The target was a DUF59 domain-containing protein from Chloroflexota, and the binder was a minibinder of 69 residues.

Target sequence: MDRDQLQKDVIKRLQSVIDPETGVDIVRMRLIQDITIDDEGNICYVFKPSSPLCPIAVPLALSIMRAISEVPGIMRQKIEVKEYSQAEALTELLQNLFKI

Starting binder sequence: SLELFDRLFRIMRGSVPESDKEEMDKLYEKYKNLPDDEAIDRIAKDYLRHKLRTYVGGREDLFPDYLNQ

Folding the sequences together gives this model.
């Protein structure tokens, strides 16, 4: 597997995800950070919502996870939410949602 | 699932200032009968519209197109 190409494919797909608060894609806004992908197609990343007090972070996180799941070669994902008033609760829920 | 929607909503409700929690509860009742992902999306977008109305004095014609659905 070419992990550099897979990371480029992930970033390209994430450019289609628009933050409803700003109307700008989440890549340009730097809402996704610390992407790592292993040889088995497992991706880990950090999501930092643009606003720590806005509920839009919840549907936005779901859109991000869906977008990443659609990239060929990605098998599993682990999202961590940071800099959000409900960061721990949302991280726990989203990570439990994708247990096998 | 039904429990997933309520858990996602509680996270959304917990994220907003105390003064806005009643508005979140109204939005929950408005959208709770939609499919979970659609309900969550509409609650969040309507809340954002609520906040923007306060800022623009009720001028919804100033909202970006993606918020007008």
């Amino acid at each position: 597997m070419d992990r550099d190409q897979l990371q480029k494919d992930v970033i390209k797909r994430l450019q289609s995800v628009i933050d409803p608060e700003t109307g700008v894609d989440i890549v340009r806004m730097r809402l996704i950070q610390d992407i790592t992908i292993d040889d088995e197609g497992n991706i880990c990343y950090v999501f930092k919502p643009s606003s720590p007090l806005c509920p839009i972070a919840v549907p936005l996180a779901l859109s991000i996870m869906r977008a990443i799941s659609e990239v060929p070669g990605i098998m599993r994902q682990k999202i961590e939410v940071k800099e959000y008033s409900q960061a721990e609760a949302l991280t726990e829920l989203l990570q439990n949602l994708f247990k096998i | 699932s039904l429990e997933l929607f309520d858990r996602l909503f509680r996270i959304m409700r917990g994220s907003v200032p105390e003064s806005d929690k009643e508005e979140m509860d109204k939005l929950y009742e408005k959208y709770k009968n939609l499919p979970d992902d659609e309900a969550i999306d509409r609650i969040a977008k309507d809340y954002l519209r609520h906040k923007l109305r306060t800022y623009v004095g009720g001028r919804e014609d100033l909202f970006p197109d993606y918020l007008n659905q």

Everything said here about binding, structures and outcomes alike, comes from computational prediction and not from measurement.

## Ser15Val + Asp37Glu

The first mutant carried two replacements in the starting design, which served as the baseline. Binder Ser15, near the end of helix 1, hydrogen-bonded to target Tyr84 and lay against it, while its backbone hydrogen-bonded to target Ser85. Binder Asp37, in helix 3, had no steady contact with the target. Predicted binding was stronger, and both replacements were carried forward. Val15 gave up the hydrogen bonds but rested on target Leu53, Cys54, Pro55, Tyr84 and Gln86. Glu37 formed a salt bridge with target Arg66 and also touched Leu62. A likely reason is that a nonpolar side chain suited the largely nonpolar surface at position 15, while the longer acid could reach a positive partner; the two effects were not separated.

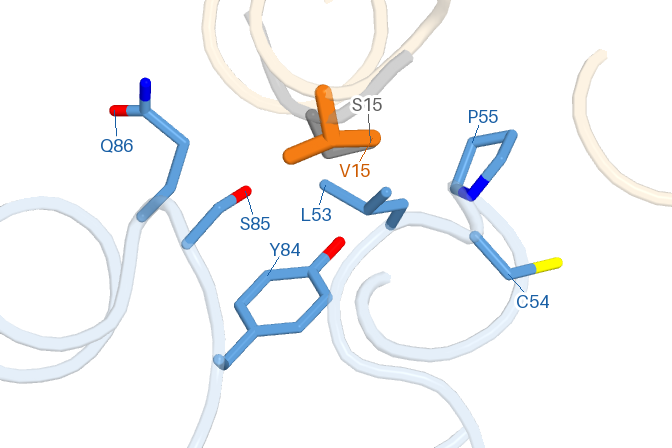
Close-up of Ser15Val, with the old side chain in gray, the new one in orange and target residues Leu53, Cys54, Pro55, Tyr84, Ser85 and Gln86 in blue. The close-ups each come from a single predicted structure, whose polar contacts are dashed; only those that persist from model to model count as bonds in the text.

## Ile11Leu + Asp41Glu + Lys45Arg

Ile11, in the middle of binder helix 1, sat among target Val58, Gln86, Ala89, Leu90 and Leu93. In helix 3, Asp41 only grazed target Pro59, and Lys45 rested on target Pro20. Together the three replacements were predicted to be severely damaging, and the baseline stayed as it was. Leu11 kept Gln86, Ala89 and Leu90 but no longer met Val58 or Leu93. Glu41 was as marginal as Asp41, Arg45 made only slight contact with target Ile56, and the binder's Tyr66 lost its hold on target Glu21. Ile and Leu are alike in size and polarity, so their different branching may have mattered, though the contacts do not fully account for so large a loss.

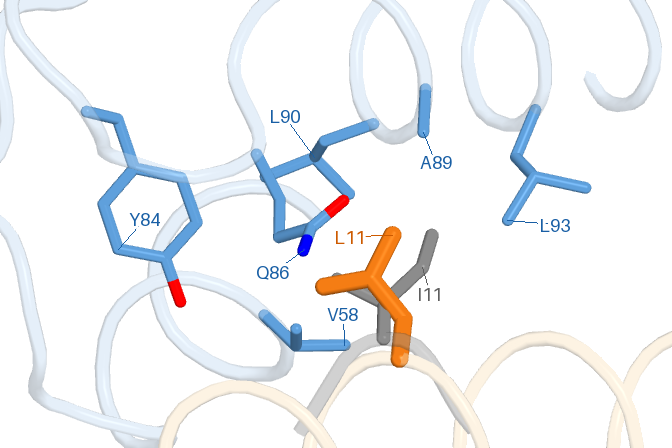
Close-up of Ile11Leu with target residues Val58, Tyr84, Gln86, Ala89, Leu90 and Leu93.

## Gly14Glu + Leu52Ala + Phe63Tyr

Gly14, in binder helix 1, made slight contact with target Gln86. Leu52, in helix 3, and Phe63, in the loop beyond it, had no steady contact. This mutant was expected to have enhanced affinity, and it became the new baseline with all three replacements. Glu14 now lay along target Gln86 and Tyr63 against target Glu21, whereas Ala52 remained clear of the target. Some contacts were given up: Val15 with Cys54, Ala44 with Ile56, and Lys45 with Pro20. Glycine has no side chain to offer, so the polar Glu beside polar Gln86 may have helped, but its share cannot be told from that of the other two.

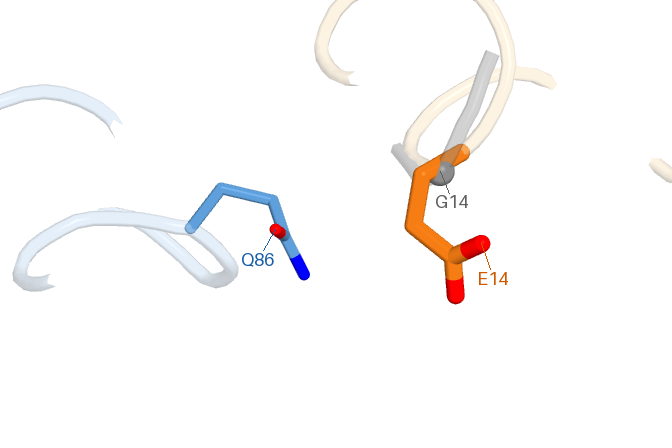
Close-up of Gly14Glu with target residue Gln86.

## Leu2Arg + Lys51Val + Val56Leu

Of the three residues replaced here, only Lys51, in binder helix 3, was engaged, through a salt bridge with target Glu21. Leu2, at the start of helix 1, and Val56, at the end of helix 3, had no steady target contact. Predicted binding was weaker than that of the baseline, which was kept. Val51 merely brushed target Ile56, Leu56 settled against target Pro20, and Arg2 touched nothing. The binder also shifted on the target: Arg7 formed a salt bridge with target Glu92, but Glu14 left Gln86 and Glu37 lost both Leu62 and Arg66. The loss of charge pairing at positions 51 and 37 is a plausible cause, since an uncharged valine cannot replace lysine opposite Glu21.

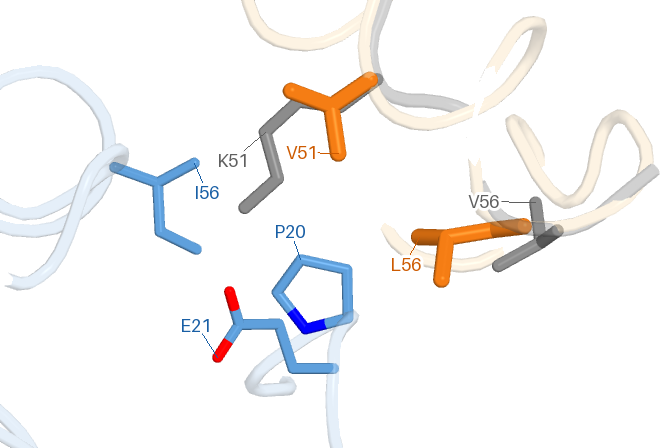
Close-up of Lys51Val and Val56Leu, with the old binder laid onto the new pose and target residues Pro20, Glu21 and Ile56 drawn.

## Glu37Arg + Ala44Gly + Tyr47Phe

All three replacements fell in binder helix 3. Glu37 held its salt bridge with target Arg66 and touched Leu62, Ala44 lay against target Pro59, and Tyr47 against target Pro55. The combination was predicted to be highly damaging, and none of it was retained. The binder moved: Arg37 now hydrogen-bonded to the backbone of target Leu97, Gly44 hardly met Pro59, and Phe47 turned to Ile56. New salt bridges linked Arg7 to target Glu92 and Asp41 to target Arg66, yet Leu8 lost Val58, Glu14 lost Gln86 and Ile40 lost Pro59. Removing alanine's small nonpolar side chain may have contributed by weakening the contact with Pro59, but the mutant does not isolate it.

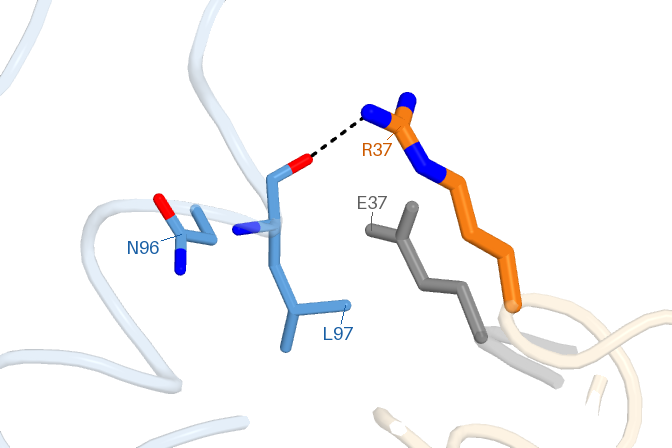
Close-up of Glu37Arg, with the old binder laid onto the new pose and target residues Asn96 and Leu97 drawn.

## Leu2Arg + Asp36Val + Leu62Val

Leu2Arg appeared again, now beside Asp36Val in helix 3 and Leu62Val in the loop that follows it. None of the three original binder residues had a steady contact with the target. The set was predicted to be advantageous, and the baseline now included all three. The new side chains did not touch the target either. The changes lay elsewhere: Ile11 met target Tyr84, Glu37 lay against Arg66 as well as pairing with its charge, and Ala44 regained Ile56. Any benefit was therefore indirect, and the contacts do not show how it arose.

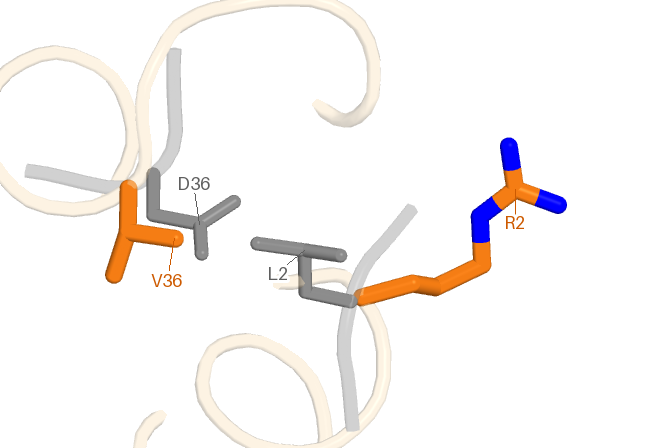
Close-up of Leu2Arg and Asp36Val, with no target residue close enough to be drawn.

## Val15Arg + Leu67Phe

In the baseline, Val15 rested on target Leu53 and Tyr84, and Leu67, near the binder's C-terminus, barely reached target Pro20. Predicted binding was far weaker with both replaced, and the baseline was unchanged. This was not for want of contacts at the two sites. Arg15 lay against Leu53, Cys54, Pro55 and Tyr84 and hydrogen-bonded to Ser85, while Phe67 rested on Pro20. Meanwhile, Ala44 lost Ile56 and Tyr47 lost Pro55. A positive charge probably suited the mostly nonpolar surroundings of position 15 poorly, despite the added hydrogen bond.

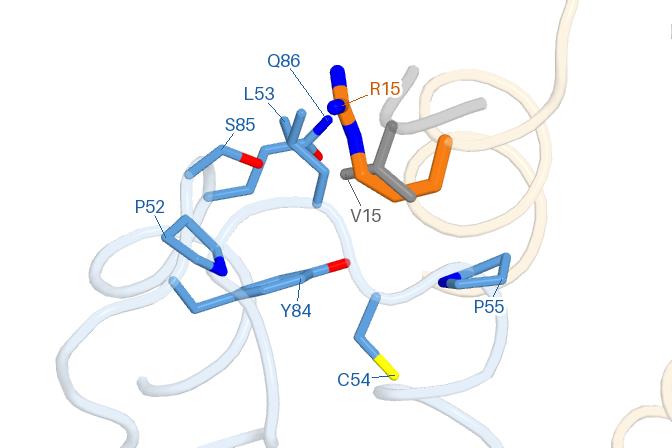
Close-up of Val15Arg with target residues Pro52, Leu53, Cys54, Pro55, Tyr84, Ser85 and Gln86.

## Ala44Asp + Tyr66Trp

Ala44 sat against target Ile56 and Pro59. Tyr66, in the binder's C-terminal loop, lay over target Pro20, Glu21, Thr22 and Gly23, and its side chain hydrogen-bonded to the backbone of Glu21. This mutant was expected to have greatly reduced affinity and was not carried forward. Asp44 kept Pro59 but not Ile56, and Trp66 kept only Pro20, without the hydrogen bond. Nearby, Met12 lost Pro59 and Ile40 lost Val58. Placing a negative charge against nonpolar Ile56 and Pro59 is a likely contributor, although Tyr66Trp may have added to the loss.

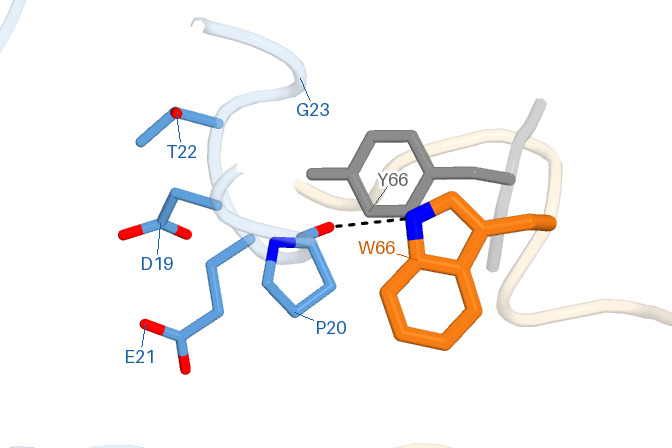
Close-up of Tyr66Trp with target residues Asp19, Pro20, Glu21, Thr22 and Gly23.

## Leu8Val + Tyr47Phe + Tyr66Phe

Leu8, in binder helix 1, touched target Val58 and Leu93; Tyr47 met Pro55; Tyr66 made the loop contacts and hydrogen bond already described. Each replacement was modest, but the trio was predicted to be strongly damaging, and the baseline stood. Val8 and Phe47 kept their partners. Phe66 held only Pro20 and Thr22, and the hydrogen bond to Glu21 disappeared, as expected for a side chain without a hydroxyl. Ile40 also lost Leu62. These changes seem too small to explain the size of the drop, and no single replacement can be blamed.

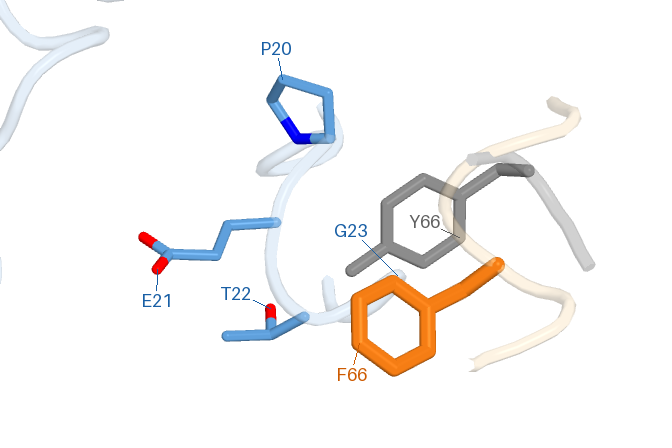
Close-up of Tyr66Phe, with the old binder laid onto the new pose and target residues Pro20, Glu21, Thr22 and Gly23 drawn.

## Arg7Ile + Glu14Asp

Both sites were in binder helix 1, where Arg7 lay against target Leu93 and Glu14 against target Gln86. Predicted binding was weaker, so the baseline kept Arg7 and Glu14. Ile7 and Asp14 nevertheless touched the same partners as before. Val15 picked up Pro55 and Gln86, while Ile11 lost Tyr84 and Met12 exchanged Pro59 for Pro55. With the direct contacts preserved, the interface offers no clear explanation.

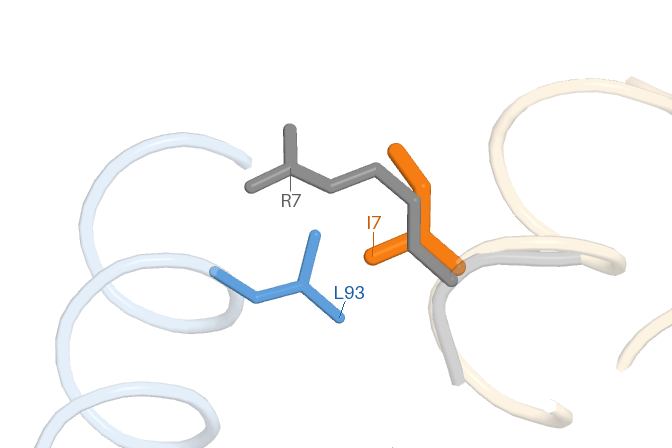
Close-up of Arg7Ile with target residue Leu93.

## Leu8Tyr + Ile11Leu + Glu14Asp

Three contacting residues of helix 1 changed together: Leu8 on target Val58 and Leu93, Ile11 among Val58, Tyr84, Gln86, Ala89 and Leu90, and Glu14 on Gln86. The mutant was expected to have reduced affinity, and the baseline was retained. Tyr8 spread over Val58, Leu62, Leu90, Leu93 and Leu94. Leu11 gained Leu93 but lost Val58 and Tyr84, and Asp14 scarcely met Gln86. The larger aromatic ring probably explains the wider reach at position 8, but that reach did not compensate for whatever the combination cost.

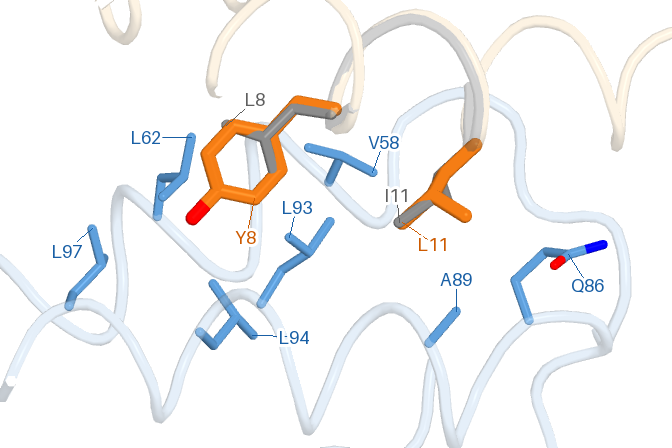
Close-up of Leu8Tyr and Ile11Leu with target residues Val58, Leu62, Gln86, Ala89, Leu93, Leu94 and Leu97.

## Glu14Gln + Ile40Trp + Pro64Gln

Glu14 lay against target Gln86, and Ile40, in binder helix 3, against target Val58, Pro59 and Leu62. Pro64, in the loop, had no steady contact. The three replacements were predicted to be damaging, and the baseline did not change. Trp40 kept all of Ile40's partners, Gln14 made only slight contact with Gln86, and Gln64 stayed free. Around them, Leu4 lost Leu93, Met12 lost Pro59 and Ala44 lost Ile56. The much larger tryptophan may have disturbed its neighbours, though this mutant cannot prove it.

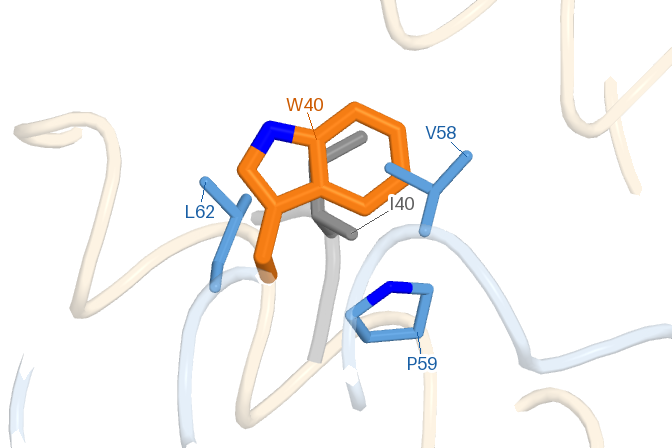
Close-up of Ile40Trp with target residues Val58, Pro59 and Leu62.

## Arg7Lys + Val16Ala + Glu37Leu

Arg7 rested on target Leu93, Val16, just after helix 1, grazed target Pro55, and Glu37 joined its salt bridge with Arg66 to contact with Leu62. Predicted binding fell, and the baseline was kept. Lys7 still met Leu93, Ala16 touched nothing, and Leu37 held Leu62 but not Arg66. Leu4 and Leu8 both lost Leu93. An uncharged leucine cannot pair with Arg66, which probably accounts for part of the decline.

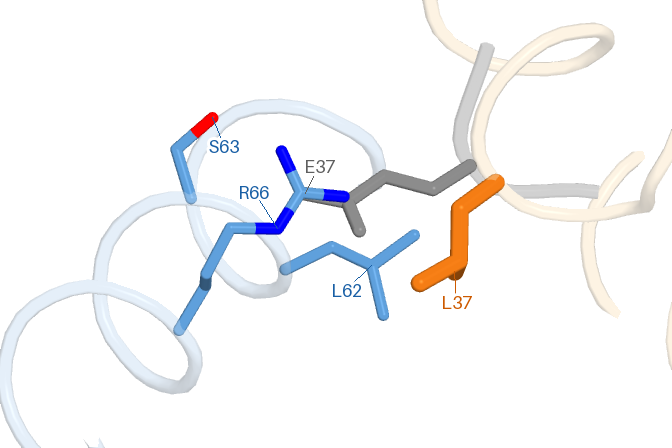
Close-up of Glu37Leu with target residues Leu62, Ser63 and Arg66.

## Arg7Lys + Tyr66Ala

Arg7Lys returned, this time with Tyr66Ala, which cut back the side chain lying over target Pro20, Glu21, Thr22 and Gly23. The pair was predicted to be tolerated, with binding about the same as the baseline's, and was not adopted. Lys7 again lay against Leu93, while Ala66 was too small to keep any steady contact. The Tyr66 contacts may therefore matter less than they appear to, unless Arg7Lys masked a cost.

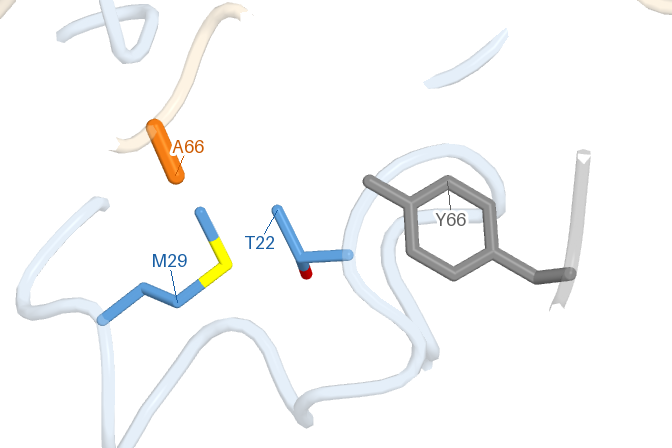
Close-up of Tyr66Ala, with the old binder laid onto the new pose and target residues Thr22 and Met29 drawn.

## Leu8Ser + Glu14Ser + Glu37Arg

Leu8 on target Val58 and Leu93, Glu14 on Gln86, and Glu37 on Leu62 and Arg66 were all replaced. Predicted binding was essentially unchanged, and the baseline remained in place. Ser8 and Ser14 barely met their old partners. Arg37 lost the salt bridge but hydrogen-bonded to the backbone of target Pro59 and to Ser63, and still touched Leu62. Those polar contacts may have offset the losses in helix 1.

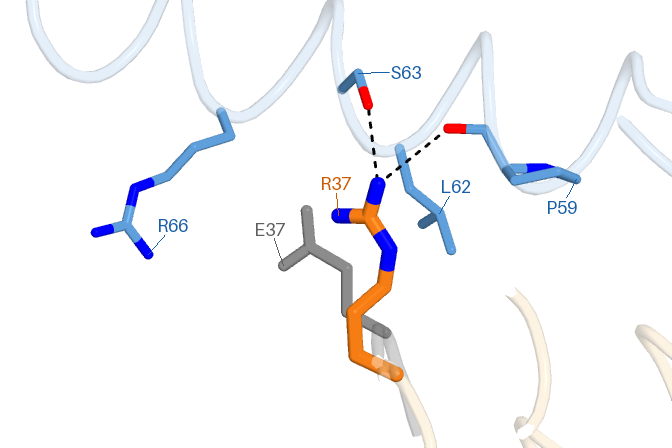
Close-up of Glu37Arg with target residues Pro59, Leu62, Ser63 and Arg66.

## Arg7Ile + Val15His + Glu37Thr

Arg7 touched target Leu93, Val15 touched Leu53 and Tyr84, and Glu37 held Leu62 and Arg66. The triple replacement was predicted to be severely damaging, and the baseline was not altered. Ile7 kept Leu93. His15 met Leu53, Tyr84 and Gln86 and hydrogen-bonded to Tyr84 and Ser85, while Thr37 kept Leu62 without the salt bridge. Ile11 lost Ala89 and Leu90. As with arginine, a polar side chain at position 15 gained hydrogen bonds without a predicted benefit, perhaps because the site is largely nonpolar.

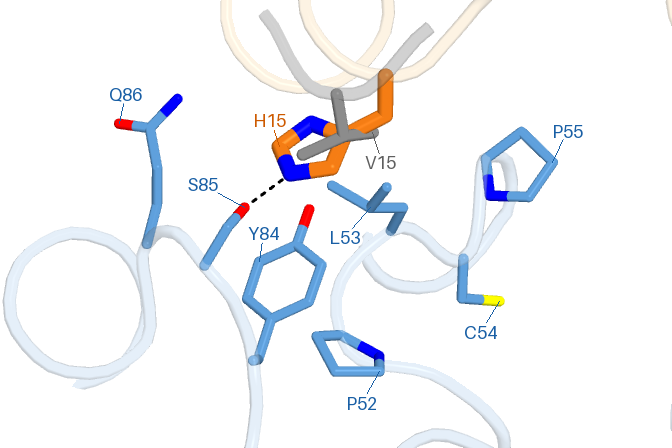
Close-up of Val15His with target residues Pro52, Leu53, Cys54, Pro55, Tyr84, Ser85 and Gln86.

## The final design

The last baseline was the best design overall, and its predicted binding was far stronger than that of the starting design. It carried Leu2Arg, Gly14Glu, Ser15Val, Asp36Val, Asp37Glu, Leu52Ala, Leu62Val and Phe63Tyr.

Final binder sequence: SRELFDRLFRIMREVVPESDKEEMDKLYEKYKNLPVEEAIDRIAKDYLRHKARTYVGGREDVYPDYLNQ

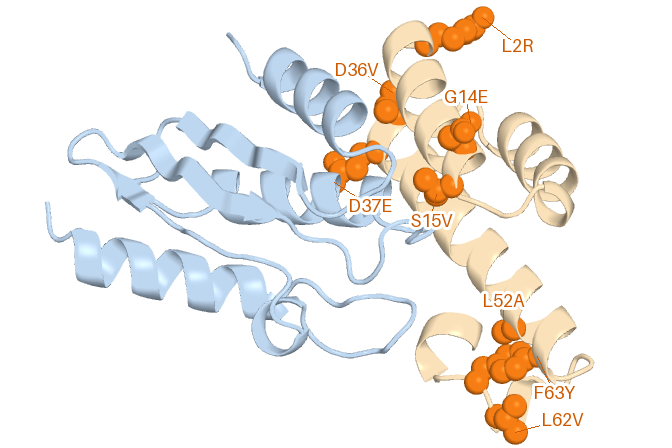
The whole final complex, with the target in pale blue, the binder in pale orange and the side chains that differ from the start as orange spheres.

## What this target wants from a binder

The predictions favored a nonpolar face on binder helix 1, with Leu4, Leu8, Ile11 and Met12 set against target Val58, Pro59, Ala89, Leu90, Leu93 and Leu97. Ile11 looked worth keeping, since leucine there appeared only in weaker mutants, always with companions. Leu8 was less clear: valine and tyrosine accompanied losses, but serine was tolerated in its combination.

Position 15 favored a compact nonpolar residue such as valine. Arginine and histidine both added hydrogen bonds, yet their mutants fared far worse, so polar groups there are best avoided. In helix 3, glutamate at 37 suited target Arg66, and leucine or threonine lost that pairing; arginine gave one poor result and one neutral one. Position 44 favored small, uncharged alanine over glycine or aspartate, and Ile40 seemed preferable to bulky tryptophan. Tyr47 was best left alone, as phenylalanine occurred only in much weaker combinations.

Other sites call for caution. Glu14 accompanied a gain, but serine was tolerated there. Arg7 gave no clear rule beyond isoleucine appearing only in weaker mutants. At position 66, tryptophan and phenylalanine accompanied large losses while alanine did not, so Tyr66 is a reasonable choice but not a proven need. Finally, more contacts did not guarantee stronger predicted binding, and replacements that never touched the target could accompany an improvement.